Engineer: This site asks a binder to cover hydrophobic side chains on helices while accommodating the acidic groups beside them, which are costly to strip of water. The target is a STAS/SEC14 domain-containing protein from Sphingomonadaceae, and the binder is a nanobody.

The target sequence is: MISVSYEEESGIVCTIASGLASVEEFEAYMPRAVELMQRSRARHGRSLHLVDAADNPVQARDTFDHITEVSSPAMEDEDRCAVIVHSTLARMQINRMGDSFVRRFFADREEARTWLLDEAQAEVGQ

The starting nanobody is: DVQLVESGGGLVQPGGSLRLSCAASESISGMLVMAWYRQGPGEQRELVAVIFLTGKPFYADSVKGRFTISRDNAKNMVYLLMSNLRPEDTAVYYCNRNSRGPWGQGTQVTVSS

The two are predicted to dock like this:
């Protein structure tokens, strides 16, 4: 299962990934993710994306590879992605993907949100 | 690394049509999405259209209803049929599976009023 939402107060795009997602789920996910990432970028100068994969212990690499592929049309180098993952193996697998945007891993959702909001202000003038 | 070669660009009058082609060096049958991007003079590269492995398309609002993306997995080709072209569609067009490169040389589309 994969879903996306937008925190109106903060301008953070929130993805929840749980278990496996079908191609049809990614097809529904992509246009919403692209739209919301563009909205986040309009507010902050870069998109702020929180990916909660705490309940996705088995197929983390494949899931994140597909999220990246379908989100990539809206991604830019200045974007920031906070990934919530509890498994060290999953973190290592995702980290090997070699993306050009800034990505960091967290165990705690509040720490992830705080980091994203700090990054929104780190490069004033963007 | 997938090598991508764009072609089919050119000079066209407003209201005209062009068909862009993208030849991939590797099989695209395993690629969940393929996309067309464009970069106008002094602008950042922007998404134009996406095509899923299932054949389902997605379009940027600025081109919806005028452009058609398609893929031929057997020929390792991605296409962009552009109709009712406008001066603001003038750009170098790139195909890619994601926004991160490597990028091909692109193909220039110039819509001259």
């Amino acid at each position: 299962m994969i879903s996306v939402s937008y925190e109106e107060e903060s301008g953070i795009v929130c993805t929840i990934a749980s278990g496996l997602a079908s191609v049809e789920e990614f097809e529904a996910y992509m246009p919403r993710a692209v739209e919301l990432m563009q909205r986040s970028r309009a507010r902050h100068g870069r998109s702020l994306h929180l990916v909660d994969a705490a309940d996705n212990p088995v197929q983390a690499r494949d899931t994140f590879d597909h999220i990246t592929e379908v989100s990539s049309p809206a991604m830019e180098d200045e974007d920031r992605c906070a990934v919530i993952v509890h498994s060290t193996l999953a973190r290592m697998q995702i980290n090997r993907m070699g993306d050009s945007f800034v990505r960091r891993f967290f165990a705690d959702r509040e720490e992830a949100r705080t980091w994203l909001l700090d990054e929104a202000q780190a490069e004033v003038g963007q | 690394d997938v090598q991508l070669v764009e072609s089919g660009g050119g000079l066209v009058q407003p209201g005209g049509s062009l068909r862009l082609s993208c030849a991939a060096s590797e099989s695209i049958s395993g690629m969940l999405v393929m996309a067309w991007y464009r970069q106008g003079p002094g602008e950042q590269r922007e998404l134009v259209a996406v095509i899923f492995l299932t054949g389902k398309p997605f379009y940027a609002d600025s081109v919806k209803g005028r452009f058609t993306i398609s893929r031929d997995n057997a020929k390792n080709m991605v296409y962009l049929l552009m109709s009712n072209l406008r001066p603001e569609d003038t750009a170098v067009y790139y195909c890619n599976r994601n926004s991160r490169g490597p990028w091909g040389q692109g193909t220039q589309v110039t819509v001259s009023s």

How do they meet?

Analyst: The structures are models, so every effect on binding is a prediction rather than a measurement. Numbering runs sequentially along each chain, without an antibody scheme. The binder's CDR2 lays Phe52 and Phe58 along the target helix bearing Phe26, Met30 and Val34. In CDR1, Leu32 and Val33 sit around target Glu69 and Val70, while the framework covers target Pro73. In CDR3, Arg97 and Arg100 form salt bridges with target Glu69 and Asp99, respectively.

Engineer: What comes of changing the binder's arginine 100 to tryptophan?

Analyst: That is predicted to boost binding, and the mutant becomes the template. The salt bridge goes, but Trp100 still lies against target Asp99 and also reaches Thr68, Ser72 and Phe101. Binder Val33 picks up target Val70 as well. Covering this patch with a broad ring seems worth more than the charge pair.

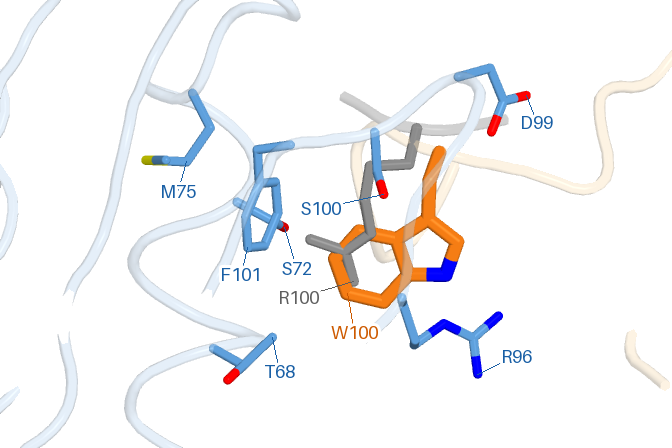
Binder arginine 100 (gray) to tryptophan (orange), with target residues in blue, including Thr68, Ser72, Asp99 and Phe101. The close-ups each come from a single predicted structure, whose polar contacts are dashed; the text follows the consensus of the predictions, so the two can differ.

Engineer: And next door in CDR3, serine 99 to asparagine?

Analyst: Predicted binding is essentially unchanged, so the template keeps serine. Ser99 hydrogen-bonds to the backbone of target Ser72, whereas Asn99 bonds to that of Met75 and rests on Pro73. It looks like an even trade.

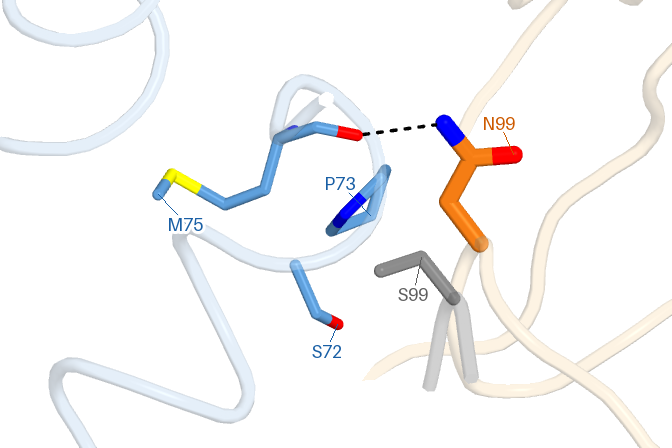
Serine 99 to asparagine, beside target Ser72, Pro73 and Met75.

Engineer: Suppose we combine glycine 30 to asparagine, valine 33 to leucine, lysine 56 to tyrosine and tryptophan 100 to arginine.

Analyst: This mutant is predicted to diminish binding greatly. In the template, Gly30 has no lasting contact, Val33 meets target Glu69 and Val70, and Lys56 meets target Glu27. The mutant cannot be placed reliably, so its contacts are unknown. Giving up Trp100 probably contributes, but all three CDRs change at once.

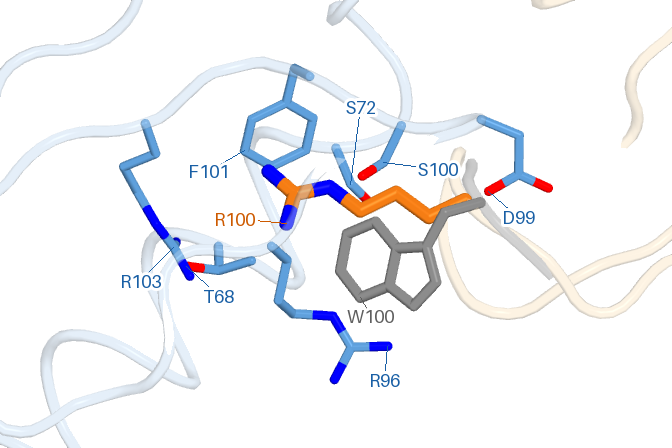
Tryptophan 100 to arginine, overlaid on the template's pose near target Thr68, Ser72, Asp99 and Phe101.

Engineer: How about leucine 32 to proline, valine 33 to phenylalanine, asparagine 98 to phenylalanine and serine 99 to valine?

Analyst: Together they are predicted to diminish binding sharply, and no dependable complex emerges. Proline cannot donate a backbone hydrogen bond, as Leu32 may to target Glu69, and valine lacks the hydroxyl that Ser99 offers target Ser72. Large rings also replace Val33 and Asn98, which only grazes that serine. Any of these could be responsible.

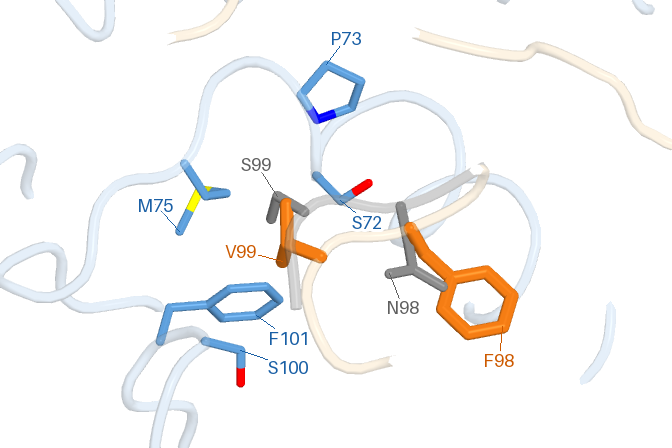
Serine 99 to valine and asparagine 98 to phenylalanine, overlaid on the template's pose near target Ser72, Pro73 and Phe101.

Engineer: Take valine 33 to tyrosine, arginine 97 to tryptophan, serine 99 to asparagine and glycine 101 to arginine. What happens?

Analyst: The set is predicted to boost binding, and all four changes enter the template. Where Val33 touched target Glu69 and Val70, Tyr33 spans Phe26, Glu69 and Pro73 and hydrogen-bonds to the Glu69 backbone. Asn99 keeps a bond to the target backbone at Ser72, adds one at Met75 and contacts Phe101. Trp97 gives up the salt bridge and only brushes target Glu69, while Arg101 just reaches target Met97, where glycine had no steady partner.

The nanobody also shifts: framework Gln44 meets target Asp77 and Glu78, and binder Tyr37, Leu47 and Val50 stop packing against target Pro73. No single change can take the credit.

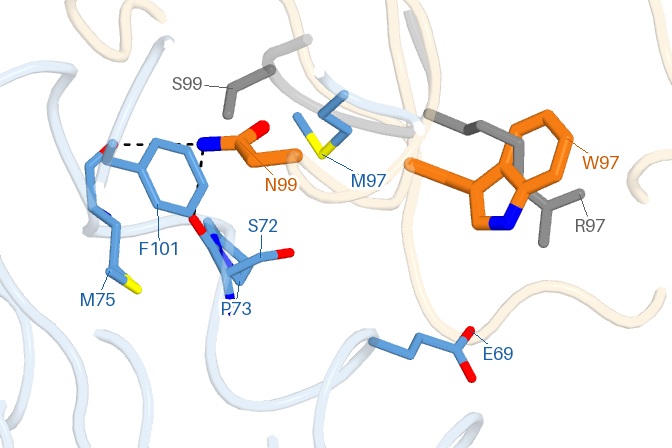
Serine 99 to asparagine and arginine 97 to tryptophan, with target Glu69, Ser72, Met75 and Phe101.

Engineer: What about leucine 32 to tryptophan, tyrosine 33 to aspartate, phenylalanine 52 to leucine and asparagine 99 to leucine?

Analyst: They are predicted to diminish binding severely, leaving no trustworthy arrangement. The rings that met target Phe26 disappear, along with the amide that bonded to the target backbone. Aspartate may also be repelled by target Glu69, and Trp32 adds bulk nearby, but these effects cannot be separated.

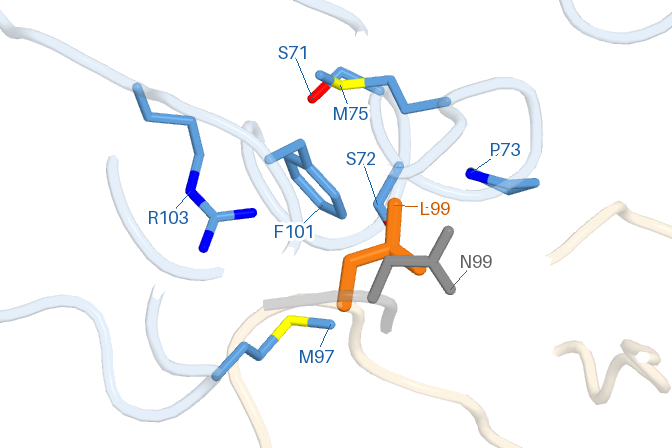
Asparagine 99 to leucine, overlaid on the template's pose near target Ser72, Met75 and Phe101.

Engineer: And asparagine 99 to serine alone?

Analyst: Binding is predicted to hold about steady, and Asn99 stays. Serine retains a bond to the backbone of target Ser72 but loses Met75 and Phe101, and binder Trp100 leaves target Met97. As before, either small polar side chain seems adequate.

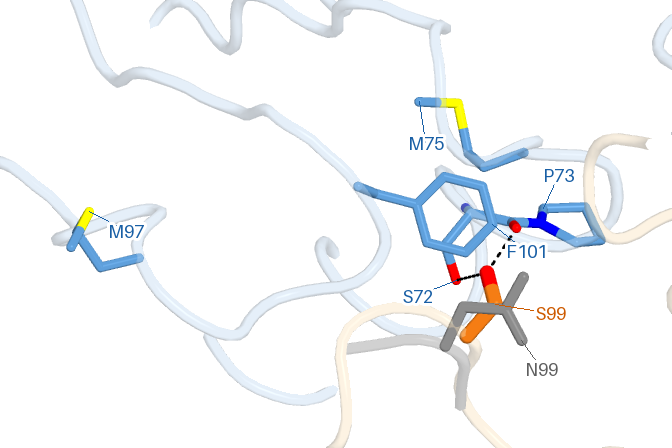
Asparagine 99 to serine, with target Ser72, Met75, Met97 and Phe101.

Engineer: What does tyrosine 33 to phenylalanine do in CDR1?

Analyst: It is predicted to diminish binding. The ring still covers target Phe26, Glu69 and Pro73, but without a hydroxyl it cannot bond to the Glu69 backbone. Binder Leu32 loses that glutamate too, and Val50 loses target Met30, although Arg45 gains a salt bridge to target Asp77. The hydroxyl may help seat the loop.

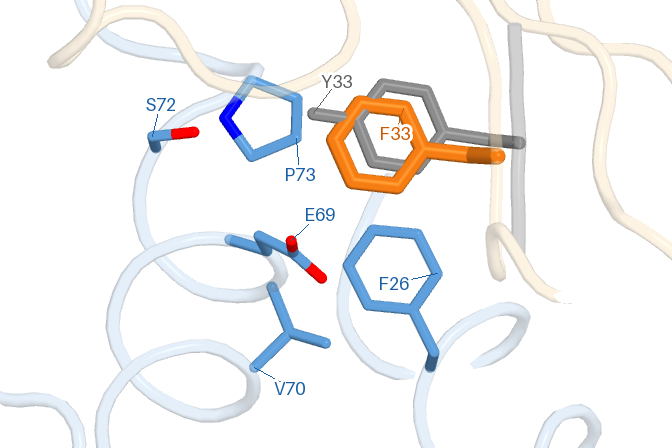
Tyrosine 33 to phenylalanine, among target Phe26, Glu69 and Pro73.

Engineer: In CDR3, how does arginine 101 to phenylalanine fare?

Analyst: This change is predicted to diminish binding greatly, with no reliable placement of the nanobody. Arg101 only skims target Met97, so its contacts do not explain an effect this large.

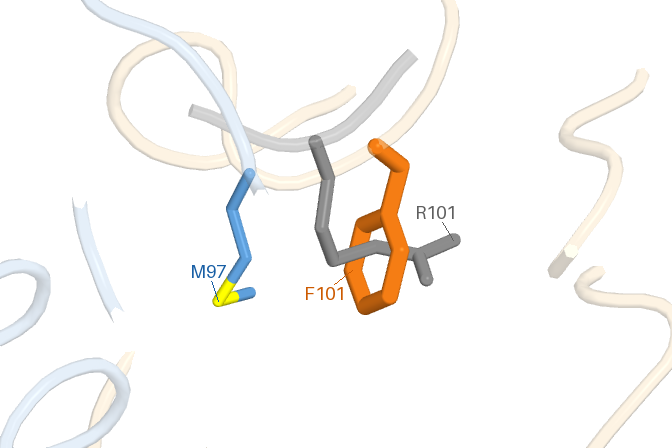
Arginine 101 to phenylalanine, near target Met97.

Engineer: And phenylalanine 52 to asparagine, in CDR2?

Analyst: Asparagine there is predicted to diminish binding steeply. Phe52 lies across target Phe26, Glu27 and Met30, whereas the mutant has no convincing docked position. A short polar amide is probably a poor cover for that largely hydrophobic helix face.

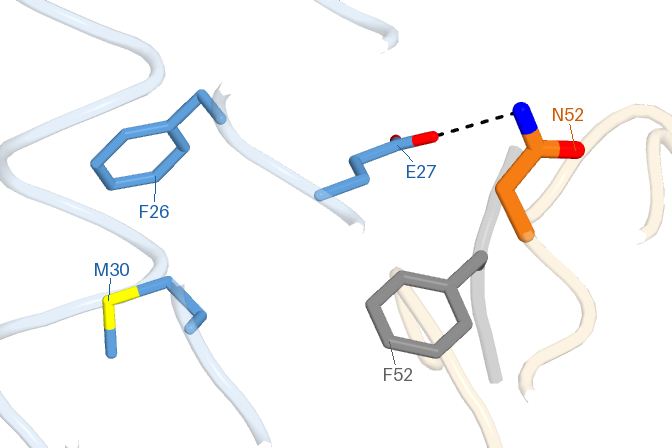
Phenylalanine 52 to asparagine, with target Phe26, Glu27 and Met30.

Engineer: What follows from arginine 101 to tryptophan?

Analyst: It is predicted to diminish binding. The faint contact with target Met97 disappears, and binder Gln44, Asn98 and Asn99 lose their packing against target Asp77, Glu69 and Phe101, respectively. This peripheral position may prefer a flexible, water-friendly side chain to either ring, though why phenylalanine costs more is unclear.

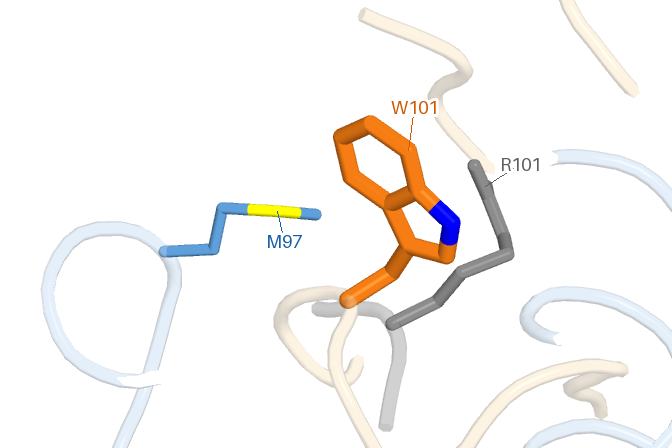
Arginine 101 to tryptophan, near target Met97.

Engineer: How about tyrosine 33 to tryptophan?

Analyst: The larger ring is predicted to diminish binding. It keeps tyrosine's packing partners and the bond to the backbone of target Glu69. The losses are in the framework, where Gln44 and Arg45 give up contacts with the target loop at Asp77 and Glu78. Extra bulk may alter how the whole nanobody sits.

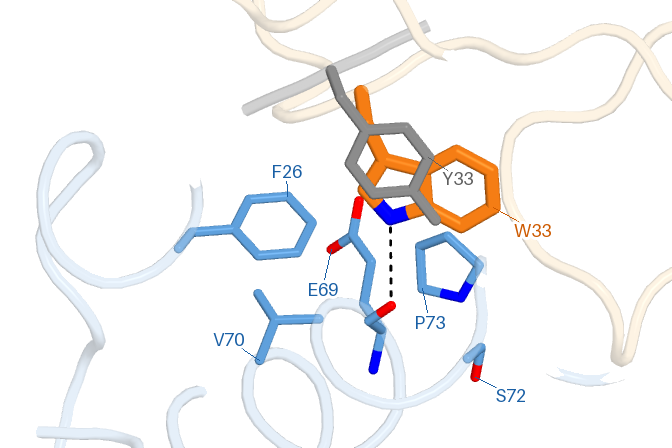
Tyrosine 33 to tryptophan, among target Phe26, Glu69 and Pro73.

Engineer: Consider tyrosine 33 to lysine, phenylalanine 52 to leucine, phenylalanine 58 to proline and asparagine 99 to tyrosine.

Analyst: That combination is predicted to diminish binding heavily, and its geometry is too uncertain to read. It strips away the rings covering target Phe26, Met30, Pro31 and Val34, and puts a bulky one where Asn99 approaches the target backbone. Lost packing and crowding are both plausible causes.

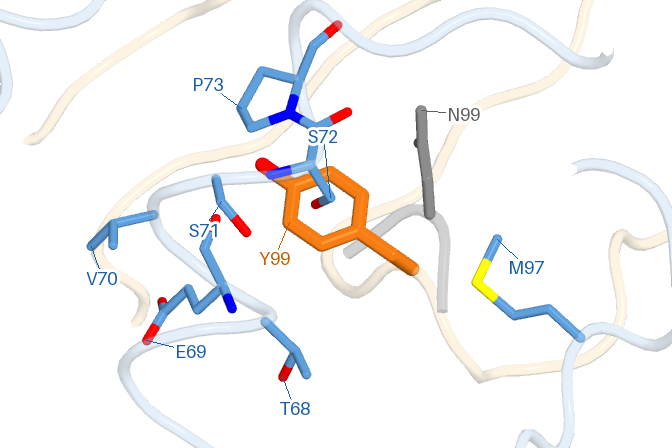
Asparagine 99 to tyrosine, overlaid on the template's pose near target Thr68, Ser72, Pro73 and Met97.

Engineer: What of leucine 32 to isoleucine, tyrosine 33 to threonine, phenylalanine 52 to proline and asparagine 98 to leucine?

Analyst: These are predicted to diminish binding greatly, again without a credible complex. In the template, Leu32, Tyr33 and Asn98 all meet target Glu69, and Asn98 hydrogen-bonds to target Thr68. Removing that amide and the rings at 33 and 52 likely undermines several areas at once.

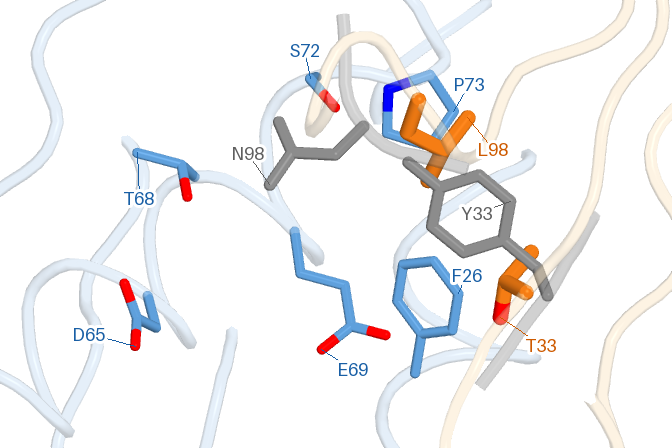
Asparagine 98 to leucine and tyrosine 33 to threonine, overlaid on the template's pose near target Phe26, Thr68, Glu69 and Pro73.

Engineer: And leucine 53 to isoleucine, in CDR2?

Analyst: Isoleucine is predicted to boost binding, and it joins the template. Both isomers rest against target Val23. Meanwhile, binder Tyr33 loses its bond to the backbone of target Glu69, and Trp100 leaves target Met97. Branching nearer the backbone might suit the loop, but the contacts do not explain the gain. They do suggest that tyrosine's hydrogen bond is dispensable here.

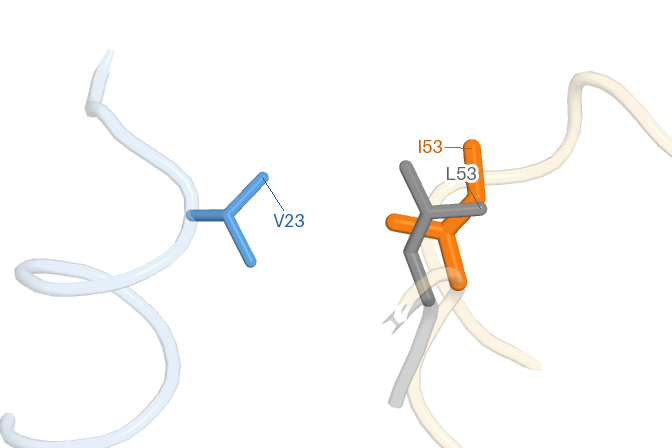
Leucine 53 to isoleucine, beside target Val23.

Engineer: What happens with tyrosine 33 to methionine?

Analyst: That is predicted to diminish binding sharply. Met33 keeps target Glu69 and Pro73 and adds Val70, but misses Phe26. New contacts from binder Asn98 and Trp100 to target Ser72 do not compensate. A flexible chain apparently cannot replace a ring that spans both helices.

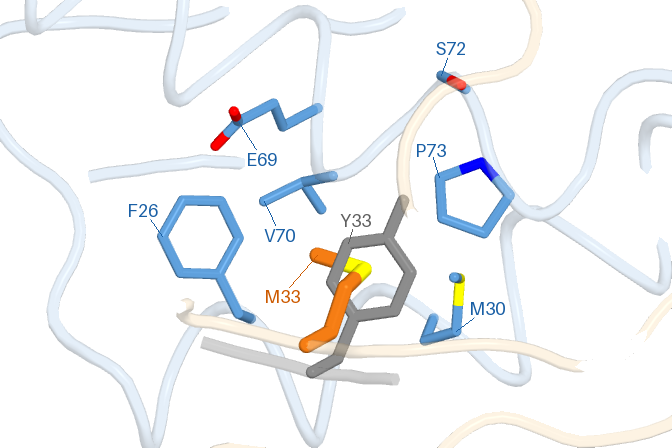
Tyrosine 33 to methionine, with target Phe26, Glu69, Val70 and Pro73.

Engineer: How does asparagine 98 to valine play out in CDR3?

Analyst: Valine is predicted to diminish binding by a wide margin. Asn98 lightly touches target Glu69 and Ser72, while Val98 just grazes Thr68. Binder Leu32 gains target Val23, but Trp97 loses target Glu69 and Trp100 loses target Arg103. Asparagine may matter mainly by shaping the loop that presents those tryptophans.

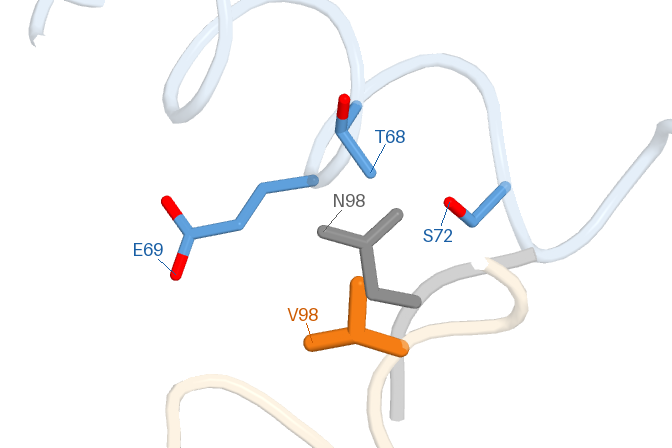
Asparagine 98 to valine, near target Thr68, Glu69 and Ser72.

Engineer: And tyrosine 33 to valine?

Analyst: Restoring the starting residue is predicted to diminish binding greatly. Val33 reaches only target Glu69, abandoning Phe26 and Pro73. Binder Leu47 and Val50 return to that proline, but Tyr37 loses its bond to the proline's backbone and Trp97 leaves target Glu69. With the change isolated, this template appears to depend on the ring's reach.

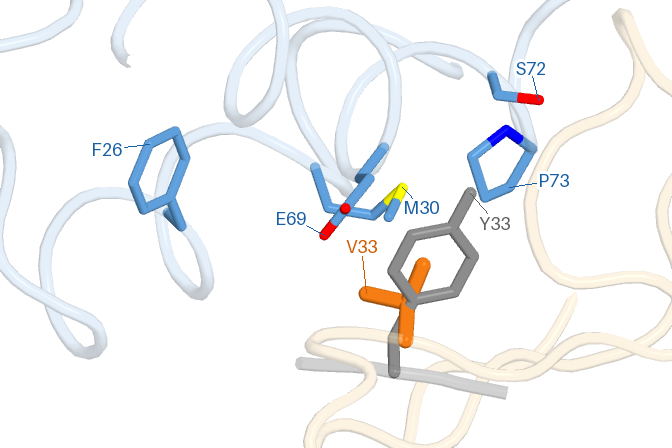
Tyrosine 33 to valine, with target Phe26, Glu69 and Pro73.

Engineer: Which design comes out best overall?

Analyst: The template carrying Tyr33, Ile53, Trp97, Asn99, Trp100 and Arg101. Together, these changes are predicted to boost binding greatly over the start, and the interface is modeled with confidence.

Its sequence is: DVQLVESGGGLVQPGGSLRLSCAASESISGMLYMAWYRQGPGEQRELVAVIFITGKPFYADSVKGRFTISRDNAKNMVYLLMSNLRPEDTAVYYCNWNNWRPWGQGTQVTVSS

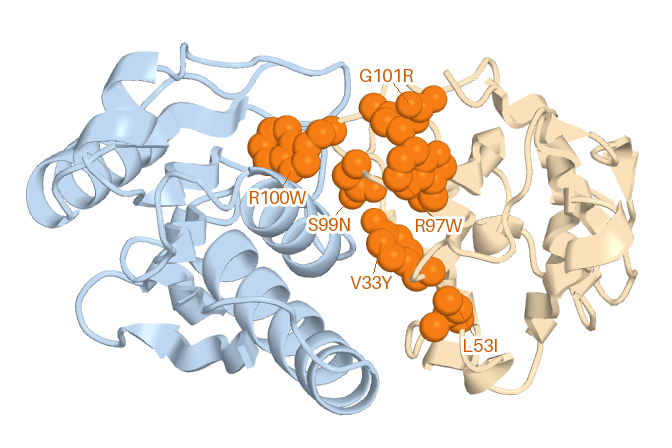
The whole final complex, with the target pale blue, the binder pale orange and side chains that differ from the start as orange spheres.

Engineer: So what does this target want from a binder?

Analyst: The predictions favor aromatic cover for its helices. Binder position 33 does best with tyrosine, spanning target Phe26, Glu69 and Pro73; the other rings tried fall short, and methionine and valine far shorter. Phe52 covers target Phe26 and Met30, and isoleucine outdoes leucine at 53, against target Val23. Phe58 extends the cover to target Val34, though it is never changed alone.

In CDR3, they favor tryptophan at 100, against target Thr68, Phe101 and Arg103, asparagine at 98, and either asparagine or serine at 99 to bond with the target backbone. The starting salt bridges appear replaceable, and framework Arg45 ends up supplying another, to target Asp77. The predictions argue against asparagine at 52, valine at 98, an aromatic in place of Arg101, and combinations that remove the rings at 33 and 52 together.